# Side-chain changes in a minibinder against a HIT family protein

The binder covered a leucine-rich helix, the long loop following it, and neighboring patches of hydrophobic and basic residues on a HIT family protein from Gammaproteobacteria. Every structure and binding effect described here was predicted by computation, not measured.

Target sequence: MDCVFCQIGQGRAPAARVFEDEHCCAFMDIHPLGRGHVLVIPKTHVVQITELSDPVSNHLFSVARNILKAQRVVGWGVDGTNLLINDGKAANQTLPHTHIHVIPREKGDSLKSAGRLLLHVTGLFGPKTRPHILQEQAEALRNALETPSG

Starting binder sequence: MSLVELLKLTVDGILEEGDDLGSDPEEFRRLSDINIEWTEENIESKDFFDLLMDKKEENYTRSWESYGQ

Computed backbone of the complex, before any changes:
Amino acid sequence: MDCVFCQIGQGRAPAARVFEDEHCCAFMDIHPLGRGHVLVIPKTHVVQITELSDPVSNHLFSVARNILKAQRVVGWGVDGTNLLINDGKAANQTLPHTHIHVIPREKGDSLKSAGRLLLHVTGLFGPKTRPHILQEQAEALRNALETPSG
Amino acid sequence: MSLVELLKLTVDGILEEGDDLGSDPEEFRRLSDINIEWTEENIESKDFFDLLMDKKEENYTRSWESYGQ
């Protein structure tokens, strides 16, 4: 079965896209653990982060960091963000295509976030967000990434 | 408390409070239906958890495939 993240990275499957370049793609998670939760993937299909070259690995982190900044411009995760890689089956990697989670956190969200994480790691997954809301969130992030300071 | 009981409490909490993430209403029905099926008569918690974990990748993939539908 074709990898759905490969399909998204190649533009062959729909996603609420936030950023794309030659090497990577970022898009909204459909089962968010927090408002504005983004996934960053390499376009190259590797399972674990250690299989990427140093330049691509470093670039992925740079993109994730820029998305974190954009989230805060939009007003998400101003007080905190989780950057998370579930690298390997023991770390609850669900799809065998490496991805970085960029998860905005909000004050008082600990029980809700923990609950969604529990649903995710056990395979039930939290409720999907409606596509039009994800598209609106992706547009806000794209605008924040493209707006020059000053 | 068993894992199944924890999962039921977690689902109940989400259903009671709702969320501010713009969730699809059908997803609350999906979670509610699962909670109803988790009666003491219908659950052997280890077998249920093993089944979820065995199908986790497949179910996640299907969830992404349905996004564009």
């Amino acid at each position: 079965m074709d990898c759905v993240f490969c399909q998204i990275g190649q533009g062959r499957a729909p996603a609420a896209r936030v950023f794309e370049d030659e090497h990577c793609c970022a898009f909204m998670d459909i089962h968010p653990l927090g408002r504005g939760h983004v996934l960053v993937i390499p376009k190259t299909h590797v399972v674990q982060i250690t299989e990427l070259s140093d330049p691509v690995s470093n670039h992925l982190f740079s993109v994730a960091r820029n998305i974190l900044k954009a989230q805060r411009v939009v007003g998400w995760g101003v007080d905190g963000t989780n950057l998370l890689i579930n690298d390997g089956k023991a770390a609850n990697q669900t799809l065998p295509h490496t991805h970085i989670h960029v998860i905005p956190r909000e004050k008082g969200d600990s029980l809700k976030s923990a609950g969604r994480l529990l649903l995710h790691v056990t395979g039930l997954f939290g409720p999907k967000t409606r596509p039009h809301i994800l598209q609106e969130q992706a547009e806000a992030l794209r605008n924040a990434l493209e707006t020059p300071s000053g | 408390m068993s894992l199944v009981e924890l999962l039921k409490l977690t689902v109940d909490g989400i259903l009671e409070e709702g969320d501010d993430l713009g969730s699809d209403p059908e997803e609350f029905r999906r979670l509610s239906d699962i909670n109803i099926e988790w009666t003491e008569e219908n659950i052997e918690s280890k077998d249920f958890f093993d089944l979820l974990m065995d199908k986790k990748e497949e179910n996640y993939t299907r969830s992404w495939e349905s996004y564009g539908q």

The starting design had 69 residues and three helices. A script made each candidate by changing the reference, meaning the best design up to that point. All changes were in the binder.

## Around the target's long loop

The first candidate combined E27N and K56L. E27, in helix 2, had rested against target P127 and K128, hydrogen bonding to the latter's backbone. K56, in helix 3, had touched target T94, G123 and F125 and bonded to the V121 backbone. Predicted affinity was far lower, and no reliable binding mode emerged. Either the shorter, uncharged asparagine or leucine's lack of a side-chain donor could have been responsible.

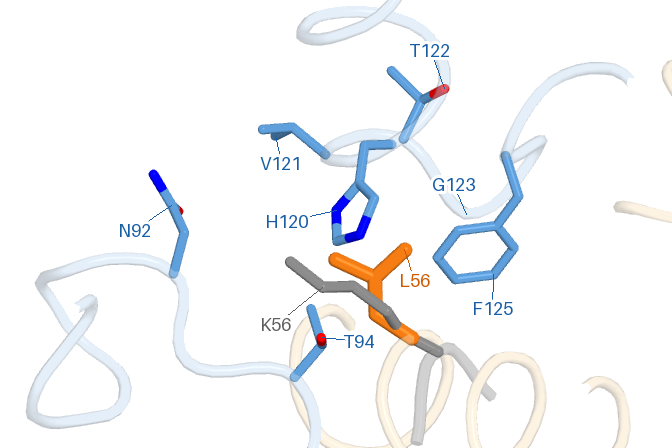
K56L near target V121, G123 and F125, with the old side chain gray, the new one orange and target residues blue. These views use one predicted model apiece and draw its polar contacts as dashes; a bond that most other predictions lack is treated as absent in the text.

D24L and E27I came next, again replacing E27 along with a loop residue that shared a backbone hydrogen bond with target K128. The pair was computed to be unfavorable. Both new side chains touched target P127, but the binder shifted and its L6 left target L118. Hydrophobic contact apparently did not make up for the polar interactions.

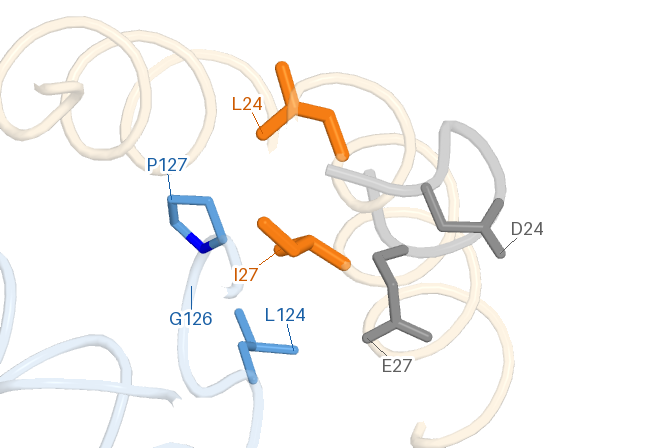
D24L and E27I near target G126 and P127, with the old binder overlaid on the new pose.

D19W altered a residue in the loop between helices 1 and 2 that only grazed target R116 and P127. It was predicted to diminish binding sharply, and the complex could not be modelled with confidence. Such light contacts explained little, though bulk or lost charge near the basic target surface may have mattered.

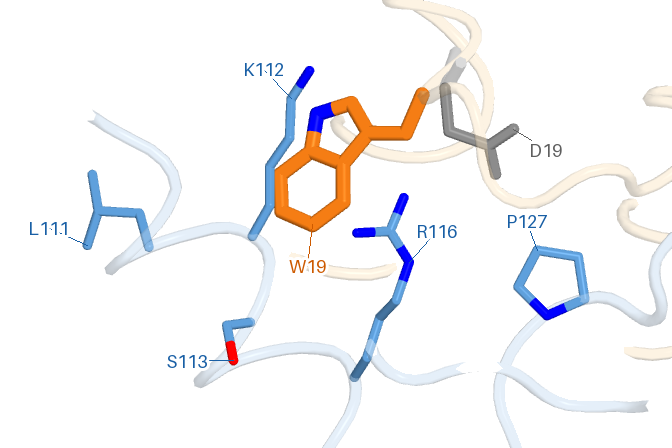
D19W overlaid on the earlier pose, near target K112, R116 and P127.

E27Q removed the charge beside target P127 and K128 while preserving side-chain length. This candidate was inferior by the score. Q27 kept the glutamate's contacts, but binder R30 lost its bonds to the target L124 and F125 backbone. The negative charge may have helped position R30 or attracted target K128.

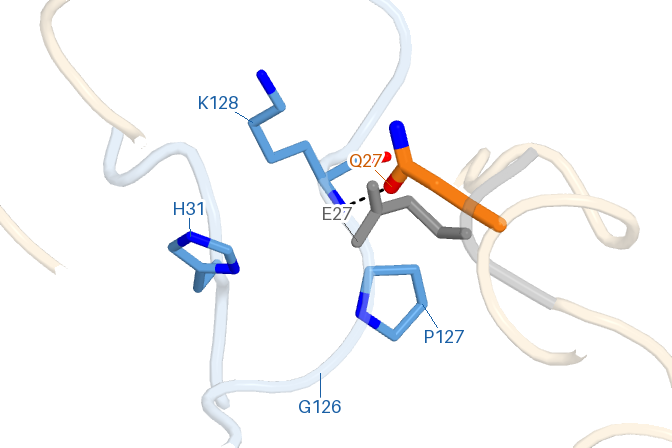
E27Q beside target P127 and K128.

In helix 1, E17Y replaced a glutamate that just brushed target K112. Predicted affinity was essentially unchanged. The tyrosine found no lasting contact, suggesting a position outside the working interface.

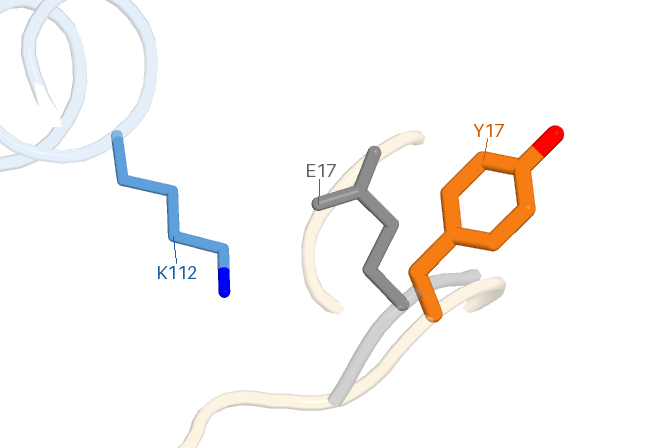
E17Y near target K112.

Another candidate paired E27N, at the target P127 and K128 contact, with L52F, where a helix 3 leucine had lain against target L124. It was strongly unfavorable in the computation and yielded no trustworthy pose. Both candidates containing E27N had now fared badly, but neither isolated it, and crowding by phenylalanine remained possible.

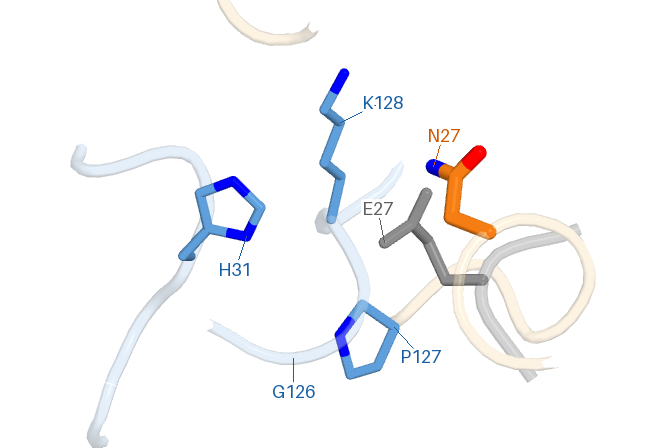
E27N near target G126, P127 and K128.

## Helix 3, helix 2 and the connecting loop after helix 1

Y60D changed a helix 3 tyrosine nestled among target H31, T94, L95, H120 and F125. Predicted affinity fell steeply, and the binder had no dependable placement. Aspartate probably left this pocket underfilled while bringing a charge into largely nonpolar surroundings.

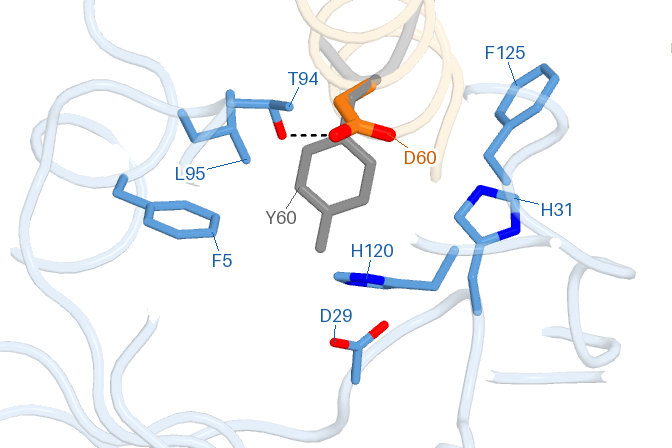
Y60D among target H31, T94, L95, H120 and F125.

D24S revisited the loop position whose backbone bonded to target K128. By the score it was far inferior. S24 only skimmed target K128 and R130, and binder G22 lost its backbone bond to R130. Serine has the same backbone groups, so the aspartate side chain may have shaped the loop or complemented the nearby positive charges.

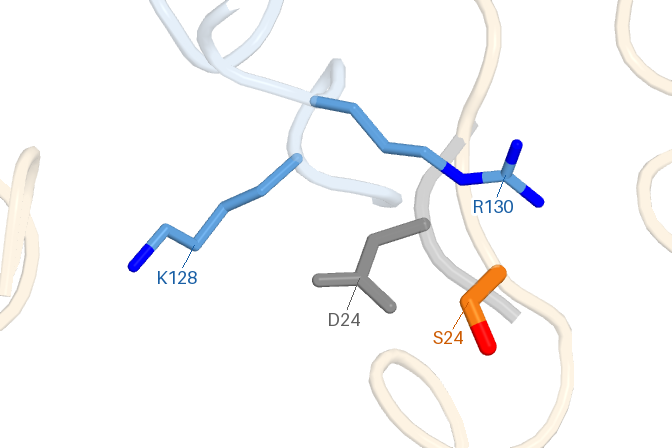
D24S near target K128 and R130.

L52D put a carboxylate in place of the leucine touching target L124, and was predicted to diminish binding. D52 made no persistent contact, while binder M53, K56 and Y60 lost touch with target T122, T94 and H120, respectively. A charge at this hydrophobic patch seemed to loosen much of helix 3.

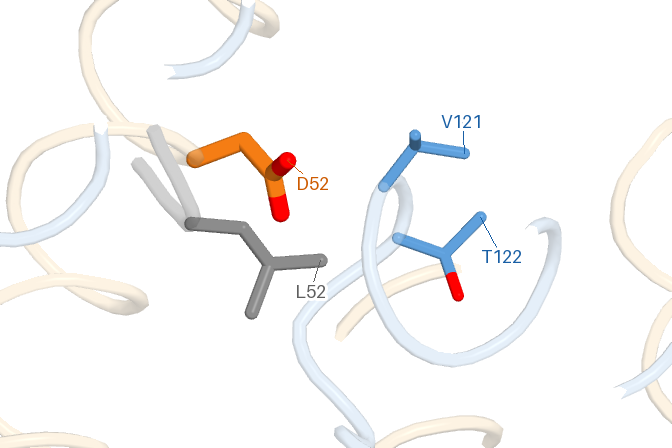
L52D near target V121 and T122, with the old binder overlaid on the new pose.

With R30M, helix 2 gave up an arginine that hydrogen bonded to the backbone of target L124, F125 and G126. Predicted affinity was lower. Methionine did not engage the target, and binder E27 lost its bond to target K128. Exposed backbone carbonyls likely suited arginine's donors better than a nonpolar chain.

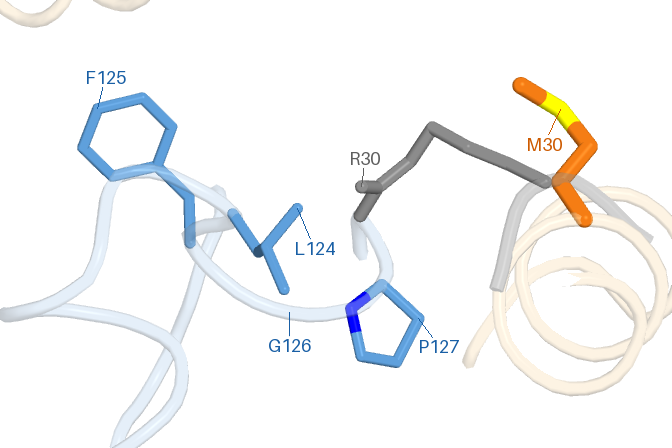
R30M beside target L124, F125 and G126.

L21K changed the loop leucine that sat among target P32, G34, R35 and R116, with its backbone bonded to T129. The result was computed to be highly unfavorable, with no convincing bound arrangement. Lysine plausibly sacrificed hydrophobic packing and was repelled by the arginines.

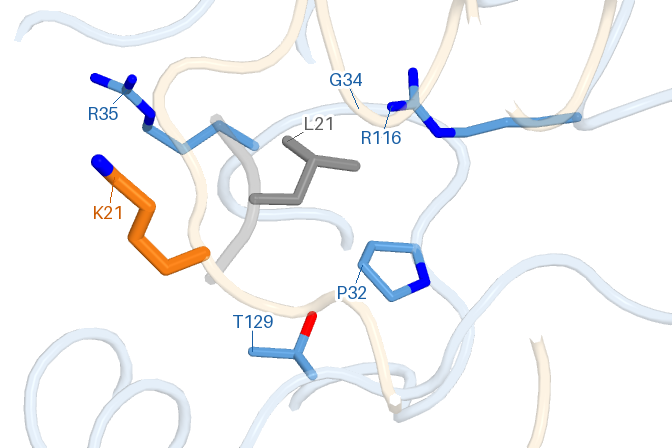
L21K overlaid on the earlier pose, among target P32, G34, R35 and R116.

K56S shortened the lysine that reached target T94, G123, F125 and the V121 backbone. The candidate scored as inferior. Serine bonded to the target G123 backbone and still touched F125, but the V121 bond disappeared, as did bonds from binder E27 and R30. Lysine's reach probably mattered along with its ability to donate a hydrogen bond.

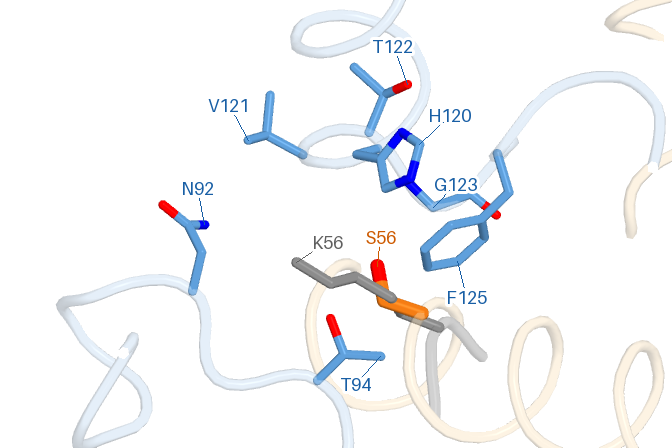
K56S near target V121, G123 and F125.

## Along the target's leucine-rich helix

T39I changed a helix 2 threonine that had no regular contact with the target. It was predicted to boost binding, and this candidate became the reference. I39 packed against target T122, binder L3 also reached T122, and binder F28 met target L119, although D24 lost its backbone bond to target K128. Replacing a hydroxyl with hydrocarbon may have helped the binder settle onto this nonpolar surface.

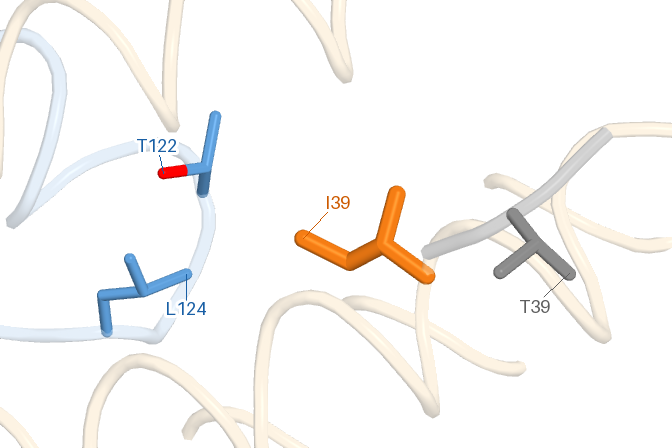
T39I near target T122 and L124, with the old binder overlaid on the new pose.

On that background, V11M and I39H replaced a helix 1 valine lightly touching target L119 and L124 and the isoleucine on target T122. Predicted affinity was much lower. H39 still touched T122 and even bonded to its backbone, but M11 made no stable contact, and binder L3 and I36 left target T122 and L124, respectively. Either change might have disturbed the packing, and the added hydrogen bond did not compensate.

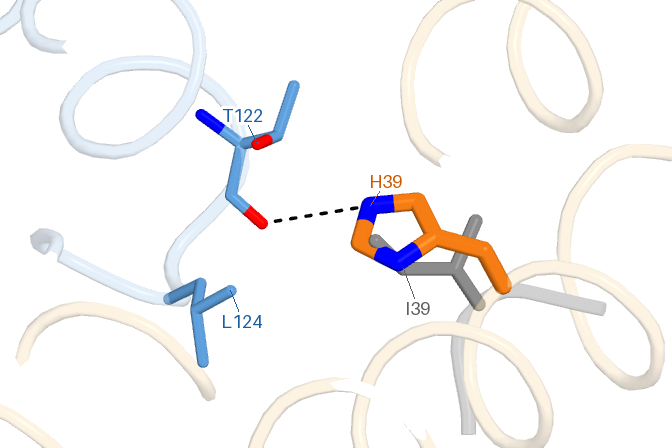
I39H beside target T122 and L124.

L7P placed proline in helix 1, where leucine had pressed against target L118 and T122. This was predicted to diminish binding severely. P7 lost those contacts, the pose moved, and binder T10 came away from target G115 and L119. Proline lacks the backbone NH that a helix needs, so distortion probably compounded the lost packing.

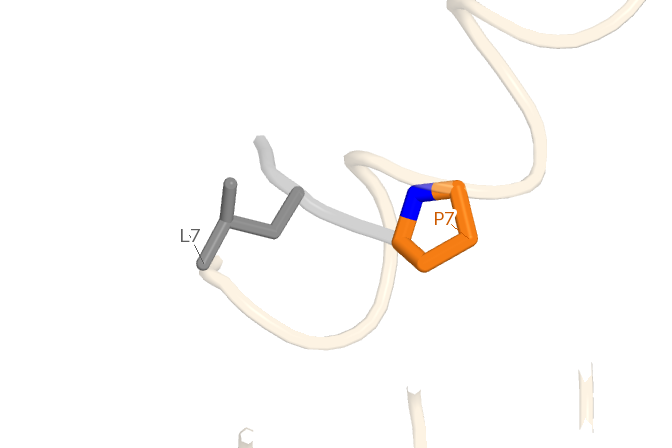
L7P with the old binder overlaid on the new pose and no target residue close enough to draw.

## Around target F125, P127 and R35

N59Q and E65T both lay in helix 3. N59 had bonded to the target G123 backbone and touched F125, whereas E65 had no consistent target contact. The score was about level with the reference, which was retained. Q59 only brushed those residues and T65 stayed clear of the target, so the asparagine's bond appeared dispensable in this combination.

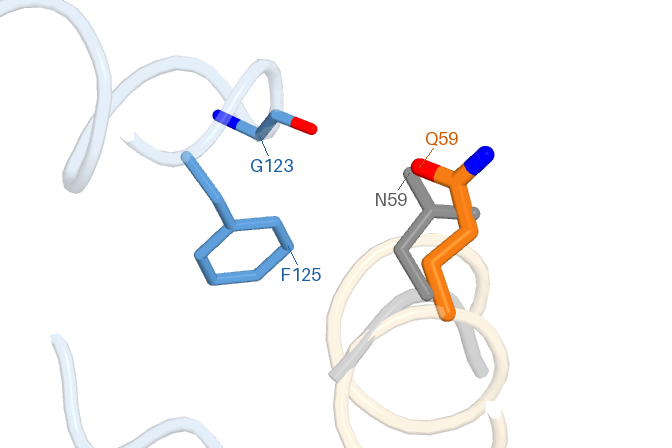
N59Q near target G123 and F125.

D20L and I36M followed. Loop residue D20 had formed salt bridges with target K112 and R116 and a backbone bond to R35, while I36, in helix 2, had touched target L124. The pair was computed to be roughly neutral and was not kept. L20 packed against target P127, M36 preserved the L124 contact, and binder D19 formed a salt bridge with target R35. These contacts may have offset the lost ones.

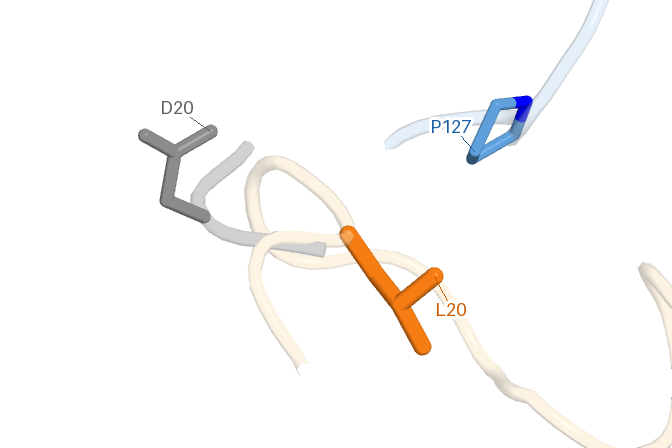
D20L near target P127, with the old binder overlaid on the new pose.

F28H and T61A replaced a helix 2 phenylalanine lying on target L119, G126 and P127 and a helix 3 threonine at the edge of target L95. Predicted affinity dropped. H28 kept G126 and P127 but lost L119, and A61 remained marginal. The smaller, more polar ring was the likelier cause, though it was not tested alone.

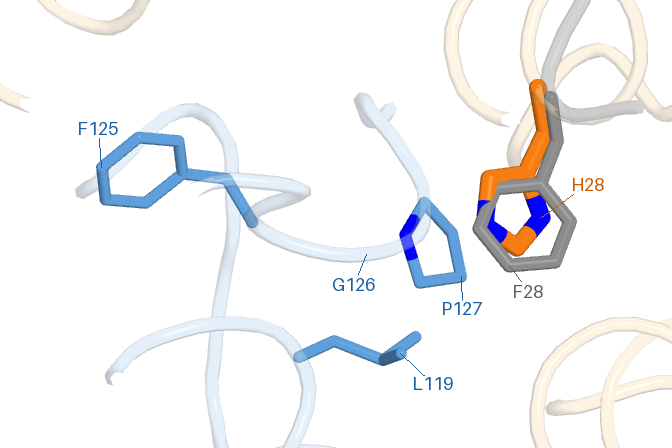
F28H near target L119, G126 and P127.

L21F and G22D changed adjacent loop residues. L21 had touched target P32, R35 and R116 and bonded through its backbone to T129, while G22 had made backbone bonds to target R130. Predicted affinity was higher, making this the new reference. F21 kept the leucine's contacts and added target L33 and G34. D22 retained a backbone bond to R130, touched target I133 and formed a salt bridge with R35, while binder E27 gained one with target K128. Fuller packing and complementary charge could both have contributed.

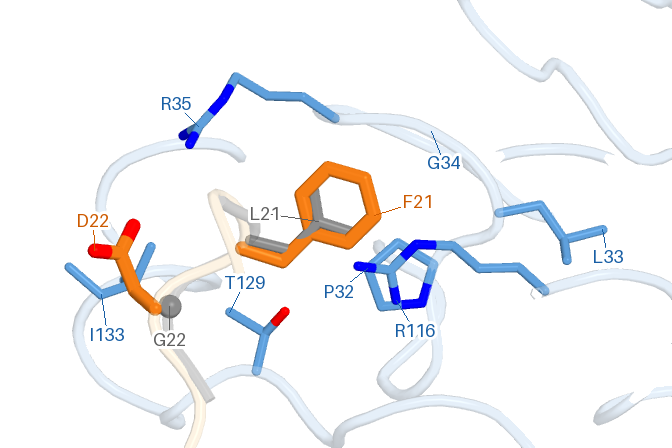
L21F and G22D among target P32, L33, G34, R35, R116 and I133.

## The whole interface

The best design carried T39I, L21F and G22D. It was far superior to the start by the score, and its interface was modelled with confidence. I39 was no longer among its clear contacts, so that change may have acted partly through the binder's own packing.

Final binder sequence: MSLVELLKLTVDGILEEGDDFDSDPEEFRRLSDINIEWIEENIESKDFFDLLMDKKEENYTRSWESYGQ

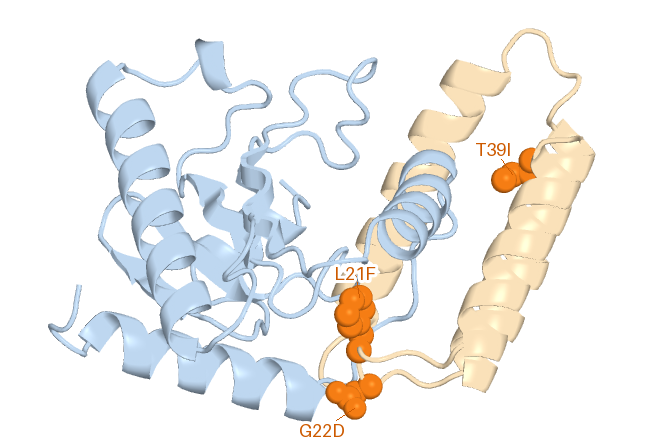
The final complex, with the target pale blue, the binder pale orange and side chains differing from the start as orange spheres.

The predictions favored hydrophobic binder residues along target L118, L119, T122 and L124, notably L7, F28 and L52, supported by I39. They also favored aromatic Y60 in the pocket by target H31 and F125. Binder W64 and Y67 covered hydrophobic patches around target F5 and I30, but were never varied.

Near the target's long loop, the models preferred long donors at binder R30 and K56, although R30's bonds were not evident in the final interface. The basic surface around target R35 and K128 suited acidic D24 and E27, and F21 together with D22. Binder positions 17, 20, 36, 59 and 65 tolerated the changes tried.

The predictions argued against charge at hydrophobic positions 21, 52 and 60, proline at 7, tryptophan at 19, and removing the acids at 24 and 27.